The starting design is a 119-residue nanobody (VHH) modelled against 7-carboxy-7-deazaguanine synthase from unclassified Elusimicrobiota. All structures and outcomes here are computed, and none has been tested at the bench.

Target sequence: MTGRILEIFSSIQGEGIYAGTPMVFVRFTGCNLNCDYCDTPESQKLEKGNILTTEEIISKIEQELSLSKKTSIISFTGGEPVLHAEIISDIIHNFKSKGIKSYIDTNGTLCENFSKIVDIIDYVAMDIKLPSSCEAEFWREHLEFLKMSKNKTFIKIVLTAKTAYNEFRKAIEIIEQVDSSIPLVLQPVTVIRNIEPMPFDVVRAFRKLAEEKLANVSIIPQTHKKKGIR

Starting design: EVQLVESGGGVVQPGGSLRLSCAASGFTFEDYDMSWVRQAPGKGPEWVSRISSYDGATYYADSVKGRFTISRDNSKNTLYLQMNSLRPEDTALYYCARWQPLPLLEGSSSQGTLVTVSS

Modelled complex:
């Protein structure tokens, strides 16, 4: 089995509730969405990256793990890593007996593909993609995705100056409908390609609105972008 | 290496006050929500309080609301917990942590500071 890989590297997680954690990142190519705040547009196109066998990917991961003895987590990322669920399953099975945990950063839209790995993935960072940023609605898909994984999932919502109250409220209702204790991270956009950040006081107001319904809300800017970390 | 060193514990009578400190090093302190957790004898860990890295907003467990105040000084890389109106059920080992609402693969590395509330 082969996968299309943009890069495999060791770094520090810069987003979400596990920011600051060392991980080996496996960045796949291809994405089913085209969001205006994407900071890795090269990873959206399947034709980018190198074709590697599962064995080659495993070997590169092993090499990265041997260089950083404290790293015990593989992070599957890319455009949308869930597109590659079958090869991800093979990779996870190889490393599970070695005590290596798995983390996936997903747009939360590909329910059928995700169902193939949901039982074996350890940590899920799931976006809720707002229509203001992606020019499409995925409310049904997000709800179904979150129901499968709720006990291992935190939600990330990227906030921009275009984020509207009604779409945000609907995202909060989806989370509440599944389990109001699911952690929510509000991530103010880092200024890229003329995407304006939401003003500081508005971000705080959105947090307060979310806290009316949800138990665990935090605002976590991207730390790796602040520090120039990949 | 991440280091969190707690201090300020001790023995106090019911109704008394203590101020705990947590000195942080090995990471960019101002970038993280920070929390206090306590563990009473024979019990599991209990979350006590959290302070936001974004704007300093504070959150408390119902058992301590109105009595405890979390604060931070980013220039000193230090987290504080002011504990007032202490009760015997507040007796516990108190430790600070970077806030994480889901479990990590690894346990905490801090040793904590003991608070004993007794007549």
């Amino acid at each position: 089995m082969t996968g299309r890989i943009l890069e495999i590297f060791s770094s520090i997680q810069g987003e979400g509730i596990y920011a600051g954690t060392p991980m080996v990142f496996v960045r796949f190519t291809g994405c089913n969405l085209n969001c205006d705040y994407c900071d890795t547009p090269e990873s959206q196109k399947l034709e980018k990256g190198n074709i590697l066998t599962t064995e080659e990917i495993i070997s590169k991961i092993e090499q990265e793990l041997s260089l950083s003895k404290k790293t015990s987590i593989i992070s599957f990322t890319g455009g949308e890593p869930v597109l590659h669920a079958e090869i991800i399953s093979d990779i996870i099975h190889n490393f599970k007996s070695k005590g290596i945990k798995s983390y996936i950063d997903t747009n939360g839209t590909l329910c059928e593909n995700f169902s193939k790995i949901v039982d074996i993935i350890d940590y899920v960072a799931m976006d809720i993609k707002l229509p203001s940023s992606c020019e499409a609605e995925f409310w049904r898909e997000h709800l179904e995705f979150l129901k499968m994984s709720k006990n291992k999932t935190f939600i990330k919502i990227v906030l921009t100056a275009k984020t509207a109250y009604n779409e945000f409220r609907k995202a909060i209702e989806i989370i509440e409908q599944v389990d109001s204790s699911i952690p929510l991270v509000l991530q103010p956009v880092t200024v890229i390609r003329n995407i304006e950040p939401m003003p500081f006081d508005v971000v705080r107001a959105f947090r307060k609105l979310a806290e009316e319904k949800l138990a665990n809300v935090s605002i976590i800017p991207q730390t790796h972008k602040k520090k120039g970390i990949r | 290496e991440v280091q969190l060193v707690e201090s300020g514990g001790g023995v106090v009578q019911p109704g008394g006050s203590l101020r705990l400190s947590c000195a942080a090093s090995g990471f960019t302190f101002e970038d993280y929500d920070m929390s206090w957790v306590r563990q009473a004898p024979g019990k599991g860990p209990e979350w006590v309080s959290r302070i936001s890295s974004y704007d300093g907003a504070t959150y408390y467990a119902d058992s301590v609301k109105g009595r405890f105040t979390i604060s931070r000084d980013n220039s000193k890389n230090t987290l504080y917990l002011q504990m007032n109106s202490l009760r015997p059920e507040d007796t516990a080992l108190y430790y600070c942590a970077r806030w994480q609402p889901l479990p990590l693969l690894e346990g905490s590395s801090s040793q904590g500071t003991l608070v004993t509330v007794s007549s």

Numbering is sequential along each chain, not an antibody scheme. On one side of the interface, binder Tyr54 lies against a hydrophobic patch formed by target Phe200, Val203, Ile219 and Pro221. Nearby, binder Asp55 forms salt bridges with target Arg204 and Arg207, and binder Tyr59 hydrogen-bonds to target Glu211. Binder Asp31 pairs with target Lys226 and Lys227. On the other side, the binder's CDR3 loop, from Trp99 to Leu105, runs across a surface that includes target Ile17, Tyr18, Ile73 and Pro183.

## Candidate 1: R98Y

Introduced into the binder, R98Y gives a predicted affinity that is severely compromised. Binder Arg98 has no stable contact with the target, yet replacing it leaves no reliable pose. The contacts don't explain this, though an arginine at the base of CDR3 may support the loop's shape.

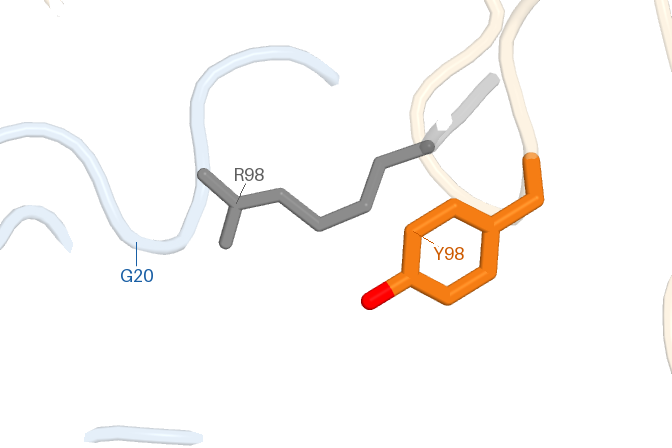
R98Y near target Gly20, with the old side chain gray, the new one orange and the target's residues blue. Here and below, any dashes link polar atoms that lie close in one sampled model; only those that persist from model to model count as bonds in the text.

## Candidate 2: Y54D

The binder is modified through Y54D, and its computed affinity falls sharply. The complex no longer settles into a convincing arrangement. Aspartate is short and charged, so it probably cannot cover the hydrophobic patch around target Phe200 as the tyrosine ring does.

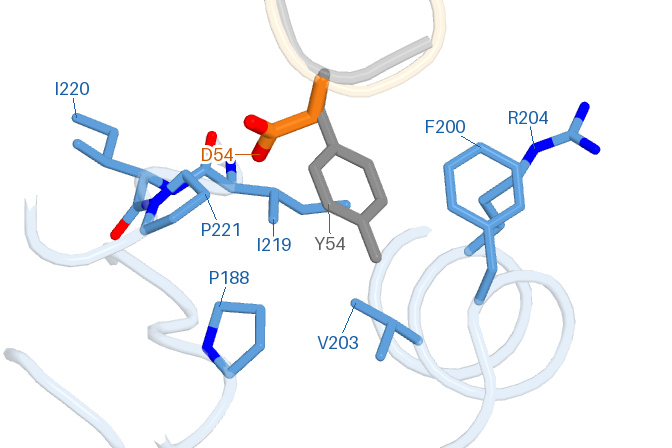
Y54D laid onto the earlier pose, among target Phe200, Val203, Ile219 and Pro221.

## Candidate 3: Y54W

With Y54W in place, the target is predicted to be engaged far worse than by the starting design. Tryptophan keeps the aromatic character, but the binder's placement becomes uncertain. The patch that accepts tyrosine may be unable to accommodate a larger, differently shaped ring.

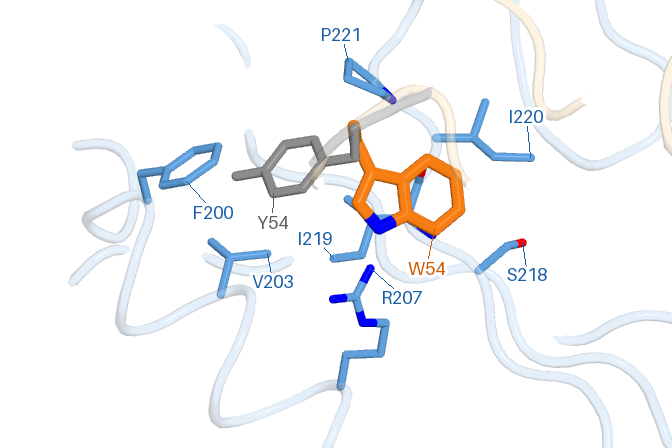
Y54W laid onto the earlier pose, with target Phe200, Val203, Arg207 and Ile219.

## Candidate 4: Y59F

Binding is modelled for Y59F, which hurts it badly. The edit removes only the hydroxyl from a ring that both touches and hydrogen-bonds to target Glu211, and no dependable pose remains. That suggests the hydrogen bond matters.

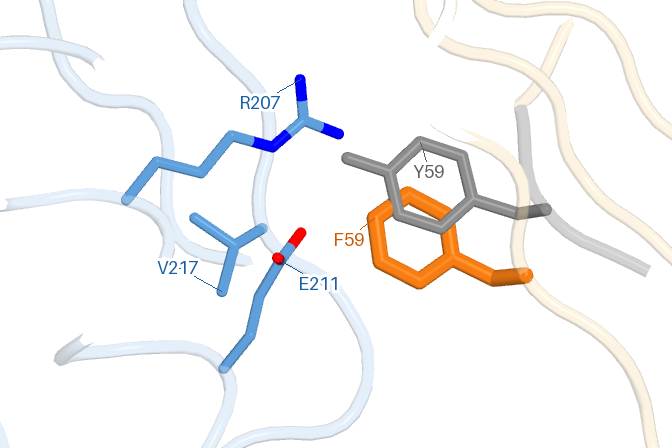
Y59F beside target Arg207, Glu211 and Val217.

## Candidate 5: P101Y

Swap in P101Y and the nanobody ends up a much weaker predicted binder. Binder Pro101 rests against target Ile17 and Pro183, whereas the tyrosine variant cannot be placed with confidence. The edit adds bulk and frees a constrained backbone, and either could unsettle CDR3.

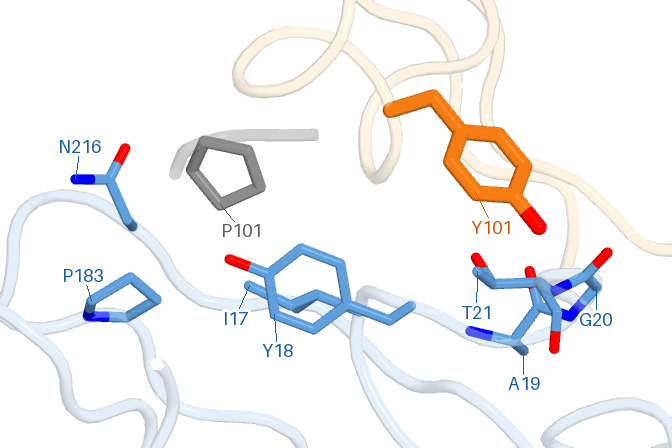
P101Y laid onto the earlier pose, near target Ile17, Tyr18 and Pro183.

## Candidate 6: P101L

Predicted binding after P101L is far worse than that of the starting design. Leucine is nonpolar, like target Ile17 and Pro183, but again no clear binding mode emerges. Hydrophobicity alone seems a poor substitute for proline's compact ring.

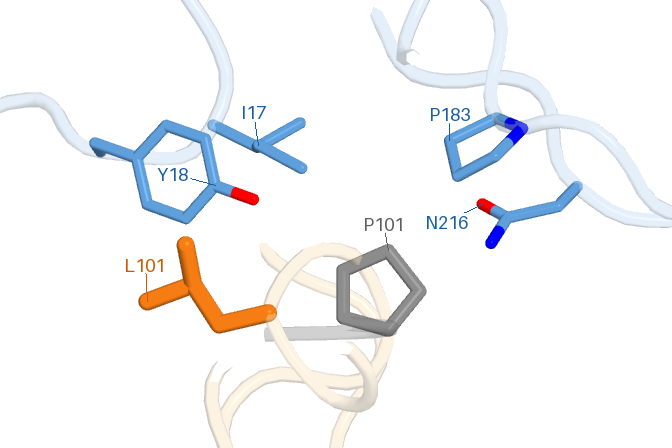
P101L with target Ile17, Tyr18, Pro183 and Asn216.

## Candidate 7: L102V

Introducing L102V compromises the computed affinity. Binder Leu102 also leans on target Ile17 and Pro183, and with valine the pose is unreliable. Valine is shorter and branches closer to the backbone, so it may not reach the same surface.

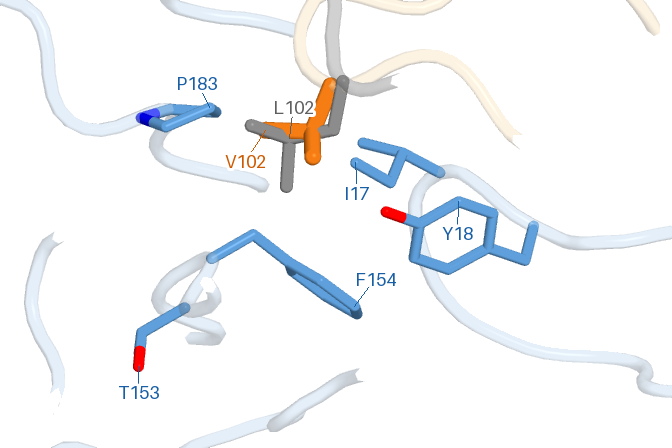
L102V near target Ile17, Tyr18, Thr153 and Pro183.

## Candidate 8: Y32M

The binder is modified through Y32M, and its predicted affinity rises. Binder Tyr32 sits against target Gly20, while methionine only grazes target Ala19. CDR3 contacts shift too, as binder Gln100 and Leu102 pick up target Tyr18 and binder Leu104 loses it. The benefit may therefore be indirect, with a flexible side chain letting the loop settle differently. Y32M is carried forward.

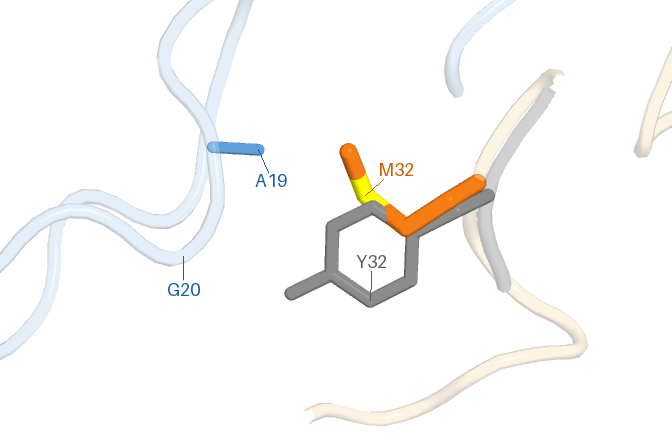
Y32M beside target Ala19 and Gly20.

## Candidate 9: L102N

With L102N in place, the modelled binder engages the target worse than the best design so far. In the Y32M background, binder Leu102 contacts target Ile17, Tyr18, Thr153 and Pro183, but asparagine merely brushes Tyr18. A hydrogen bond appears between binder Asp33 and target Ser218, apparently too little to offset the lost nonpolar packing.

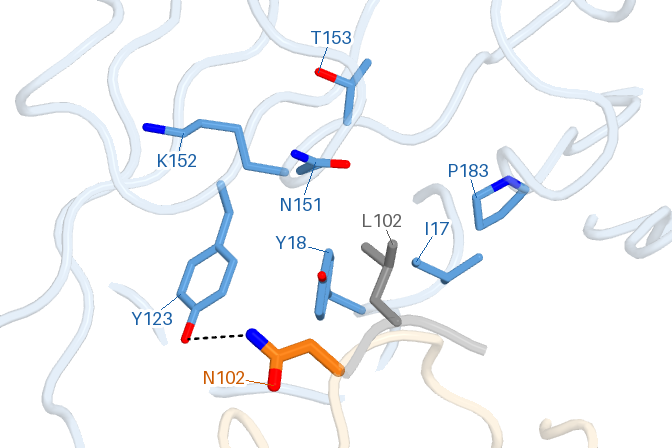
L102N among target Ile17, Tyr18, Thr153 and Pro183.

## Candidate 10: Y59Q

Binding is computed for Y59Q, which hurts it. Glutamine keeps the hydrogen bond to target Glu211 but loses the ring's packing. Among other shifts, binder Gln100 lets go of target Tyr18. Taken with Y59F, this suggests that the position needs both the ring and its hydroxyl.

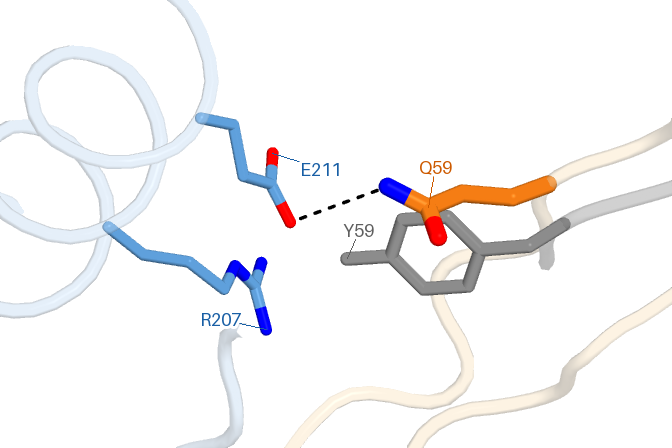
Y59Q with target Arg207 and Glu211.

## Candidate 11: P101L

Swap in P101L, now on top of Y32M, and the result is a weaker predicted binder. This time there is a pose to read, and leucine lies against target Tyr18 instead of Ile17 and Pro183. Binder Trp99 trades target Asn216 and Ser218 for Ile17, and binder Gln100 loses target Tyr18. New hydrogen bonds from binder Arg50 and Arg98 don't appear to compensate for the rearrangement.

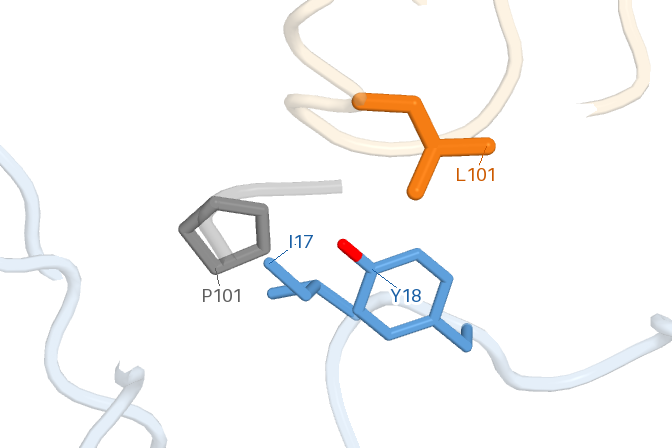
P101L near target Ile17 and Tyr18, with the old binder laid onto the new pose.

## Candidate 12: Y54I

Expected binding after Y54I is far worse than that of the best design so far. No trustworthy pose is found, even though isoleucine is hydrophobic. With aspartate and tryptophan also losing, the patch around target Phe200 seems to select for tyrosine's particular size and flat shape.

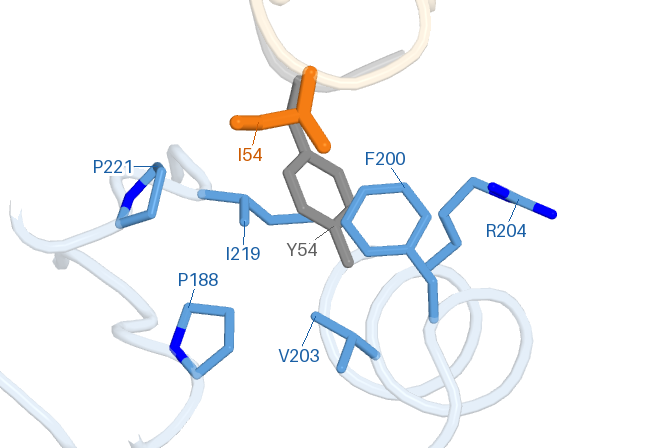
Y54I among target Phe200, Val203, Ile219 and Pro221.

## Candidate 13: E106D

Introduced into the binder, E106D leaves predicted affinity roughly conserved. Neither side chain makes lasting contact with the target, and the charge is unchanged. Binder Gln100 loses its contact with target Tyr18 at no evident cost. The edit is not kept.

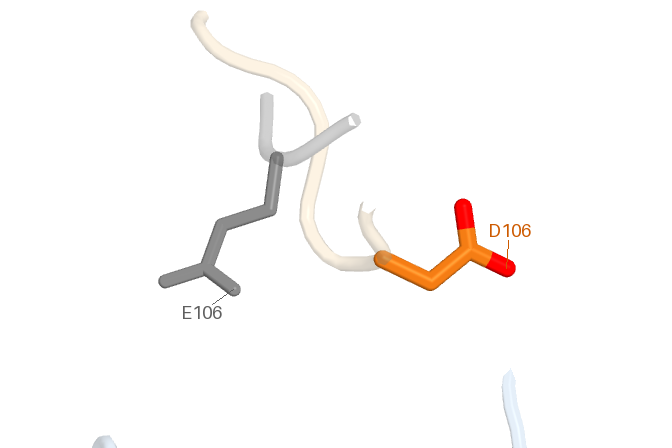
E106D with the old binder laid onto the new pose and no target residue close enough to draw.

## Candidate 14: Q100D

The binder is modified through Q100D, and its computed affinity rises sharply. Glutamine only rests against target Tyr18, whereas aspartate keeps that contact and adds a hydrogen bond. The backbone of binder Leu102 now also hydrogen-bonds to Tyr18, and the leucine exchanges target Ile17 and Pro183 for target Tyr123. Binder Trp99 gains target Ile17, while binder Asp31 loses target Thr223.

A plausible reading is that the short carboxylate, a good hydrogen-bond acceptor, helps fix CDR3 around target Tyr18. Q100D is carried forward with Y32M.

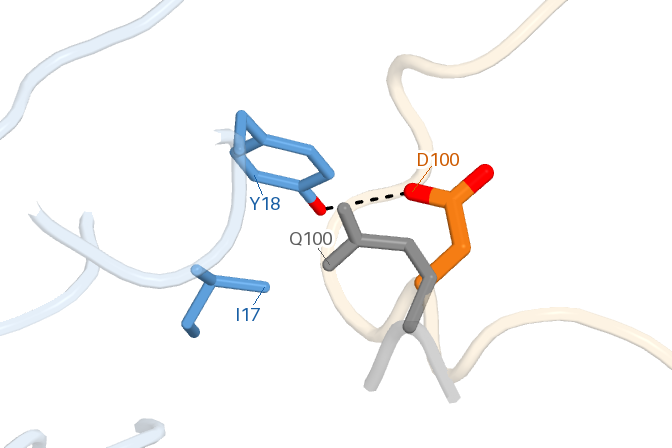
Q100D beside target Ile17 and Tyr18.

## Candidate 15: L104G

With L104G in place, predicted engagement is far worse than for the best design so far. Binder Leu104 now nestles among target Tyr18, Ile73, Tyr103 and Tyr123, while glycine scarcely reaches Tyr123. Binder Leu102 also loses its hydrogen bond to Tyr18 and returns to target Ile17 and Pro183. Removing the side chain probably both uncovers this largely aromatic surface and loosens the loop.

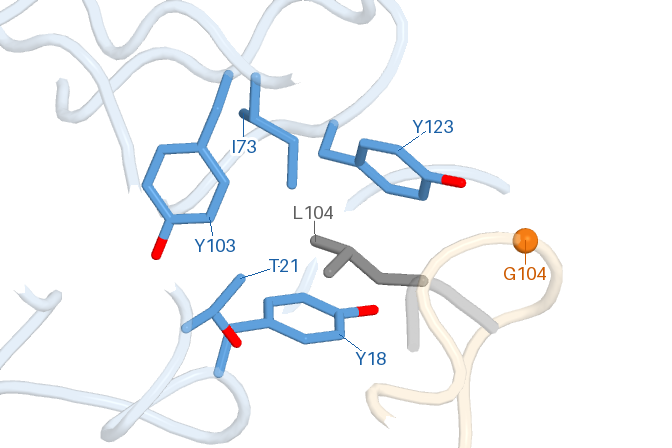
L104G among target Tyr18, Ile73, Tyr103 and Tyr123.

## Candidate 16: L104T

Binding is modelled for L104T, which hurts it greatly. Threonine touches target Tyr123 and makes a backbone hydrogen bond to it, but misses target Tyr18, Ile73 and Tyr103. Binder Leu102 again loses its bond to Tyr18. As with glycine, the likely problem is too little hydrophobic bulk.

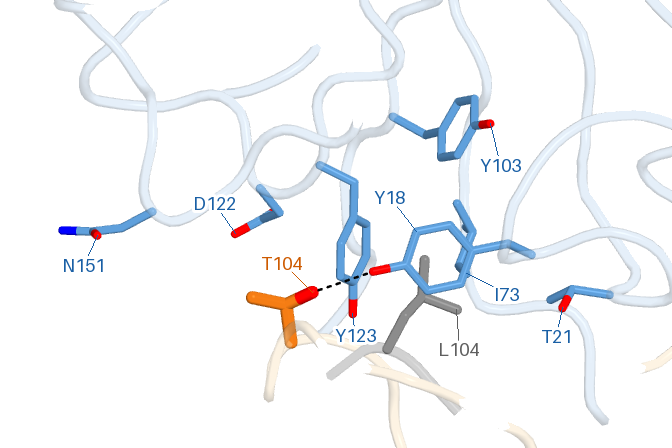
L104T with target Tyr18, Ile73, Tyr103 and Tyr123.

## Candidate 17: P101R

Swap in P101R and the nanobody is predicted to bind much more weakly. Proline's fit against target Ile17 and Pro183 gives way to an uncertain pose. A long, charged side chain is probably ill suited to that nonpolar spot and, like tyrosine and leucine, it lacks proline's backbone constraint.

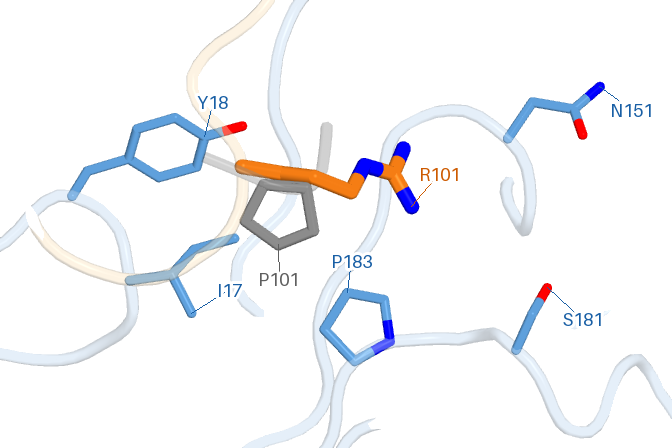
P101R near target Ile17, Tyr18 and Pro183.

The best design overall is candidate 14, carrying Y32M and Q100D. It is predicted to bind far better than the starting design, with a confidently modelled interface.

Final design: EVQLVESGGGVVQPGGSLRLSCAASGFTFEDMDMSWVRQAPGKGPEWVSRISSYDGATYYADSVKGRFTISRDNSKNTLYLQMNSLRPEDTALYYCARWDPLPLLEGSSSQGTLVTVSS

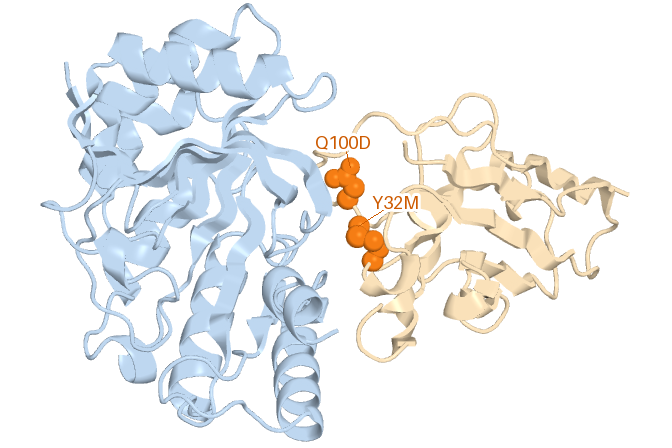
The whole final complex, with the target pale blue, the binder pale orange and the side chains changed by Y32M and Q100D as orange spheres.

Against this target, the predictions favor a CDR3 organized around target Tyr18. That means a short hydrogen-bonding aspartate at binder position 100, proline at 101 against target Ile17 and Pro183, and full-sized leucines at 102 and 104, the latter covering target Tyr18, Ile73, Tyr103 and Tyr123. Methionine is preferred to tyrosine at binder position 32, possibly through its effect on this loop.

On the other side, they favor binder Tyr54 on the hydrophobic patch around target Phe200, and binder Tyr59 offering both ring and hydroxyl to target Glu211. The salt bridges from binder Asp55 to target Arg204 and Arg207, and from binder Asp31 to target Lys226, persist in the final design. Binder Arg50 and Trp99 also stay in contact with the target, though no candidate tests these four positions.

The predictions argue against shrinking the binder's Leu102 or Leu104 or making them polar, replacing its Pro101 with bulkier residues, or assuming that another aromatic can stand in for its Tyr54 or Tyr59. They also favor keeping binder Arg98 over tyrosine, since even a residue with no lasting target contact can be costly to change.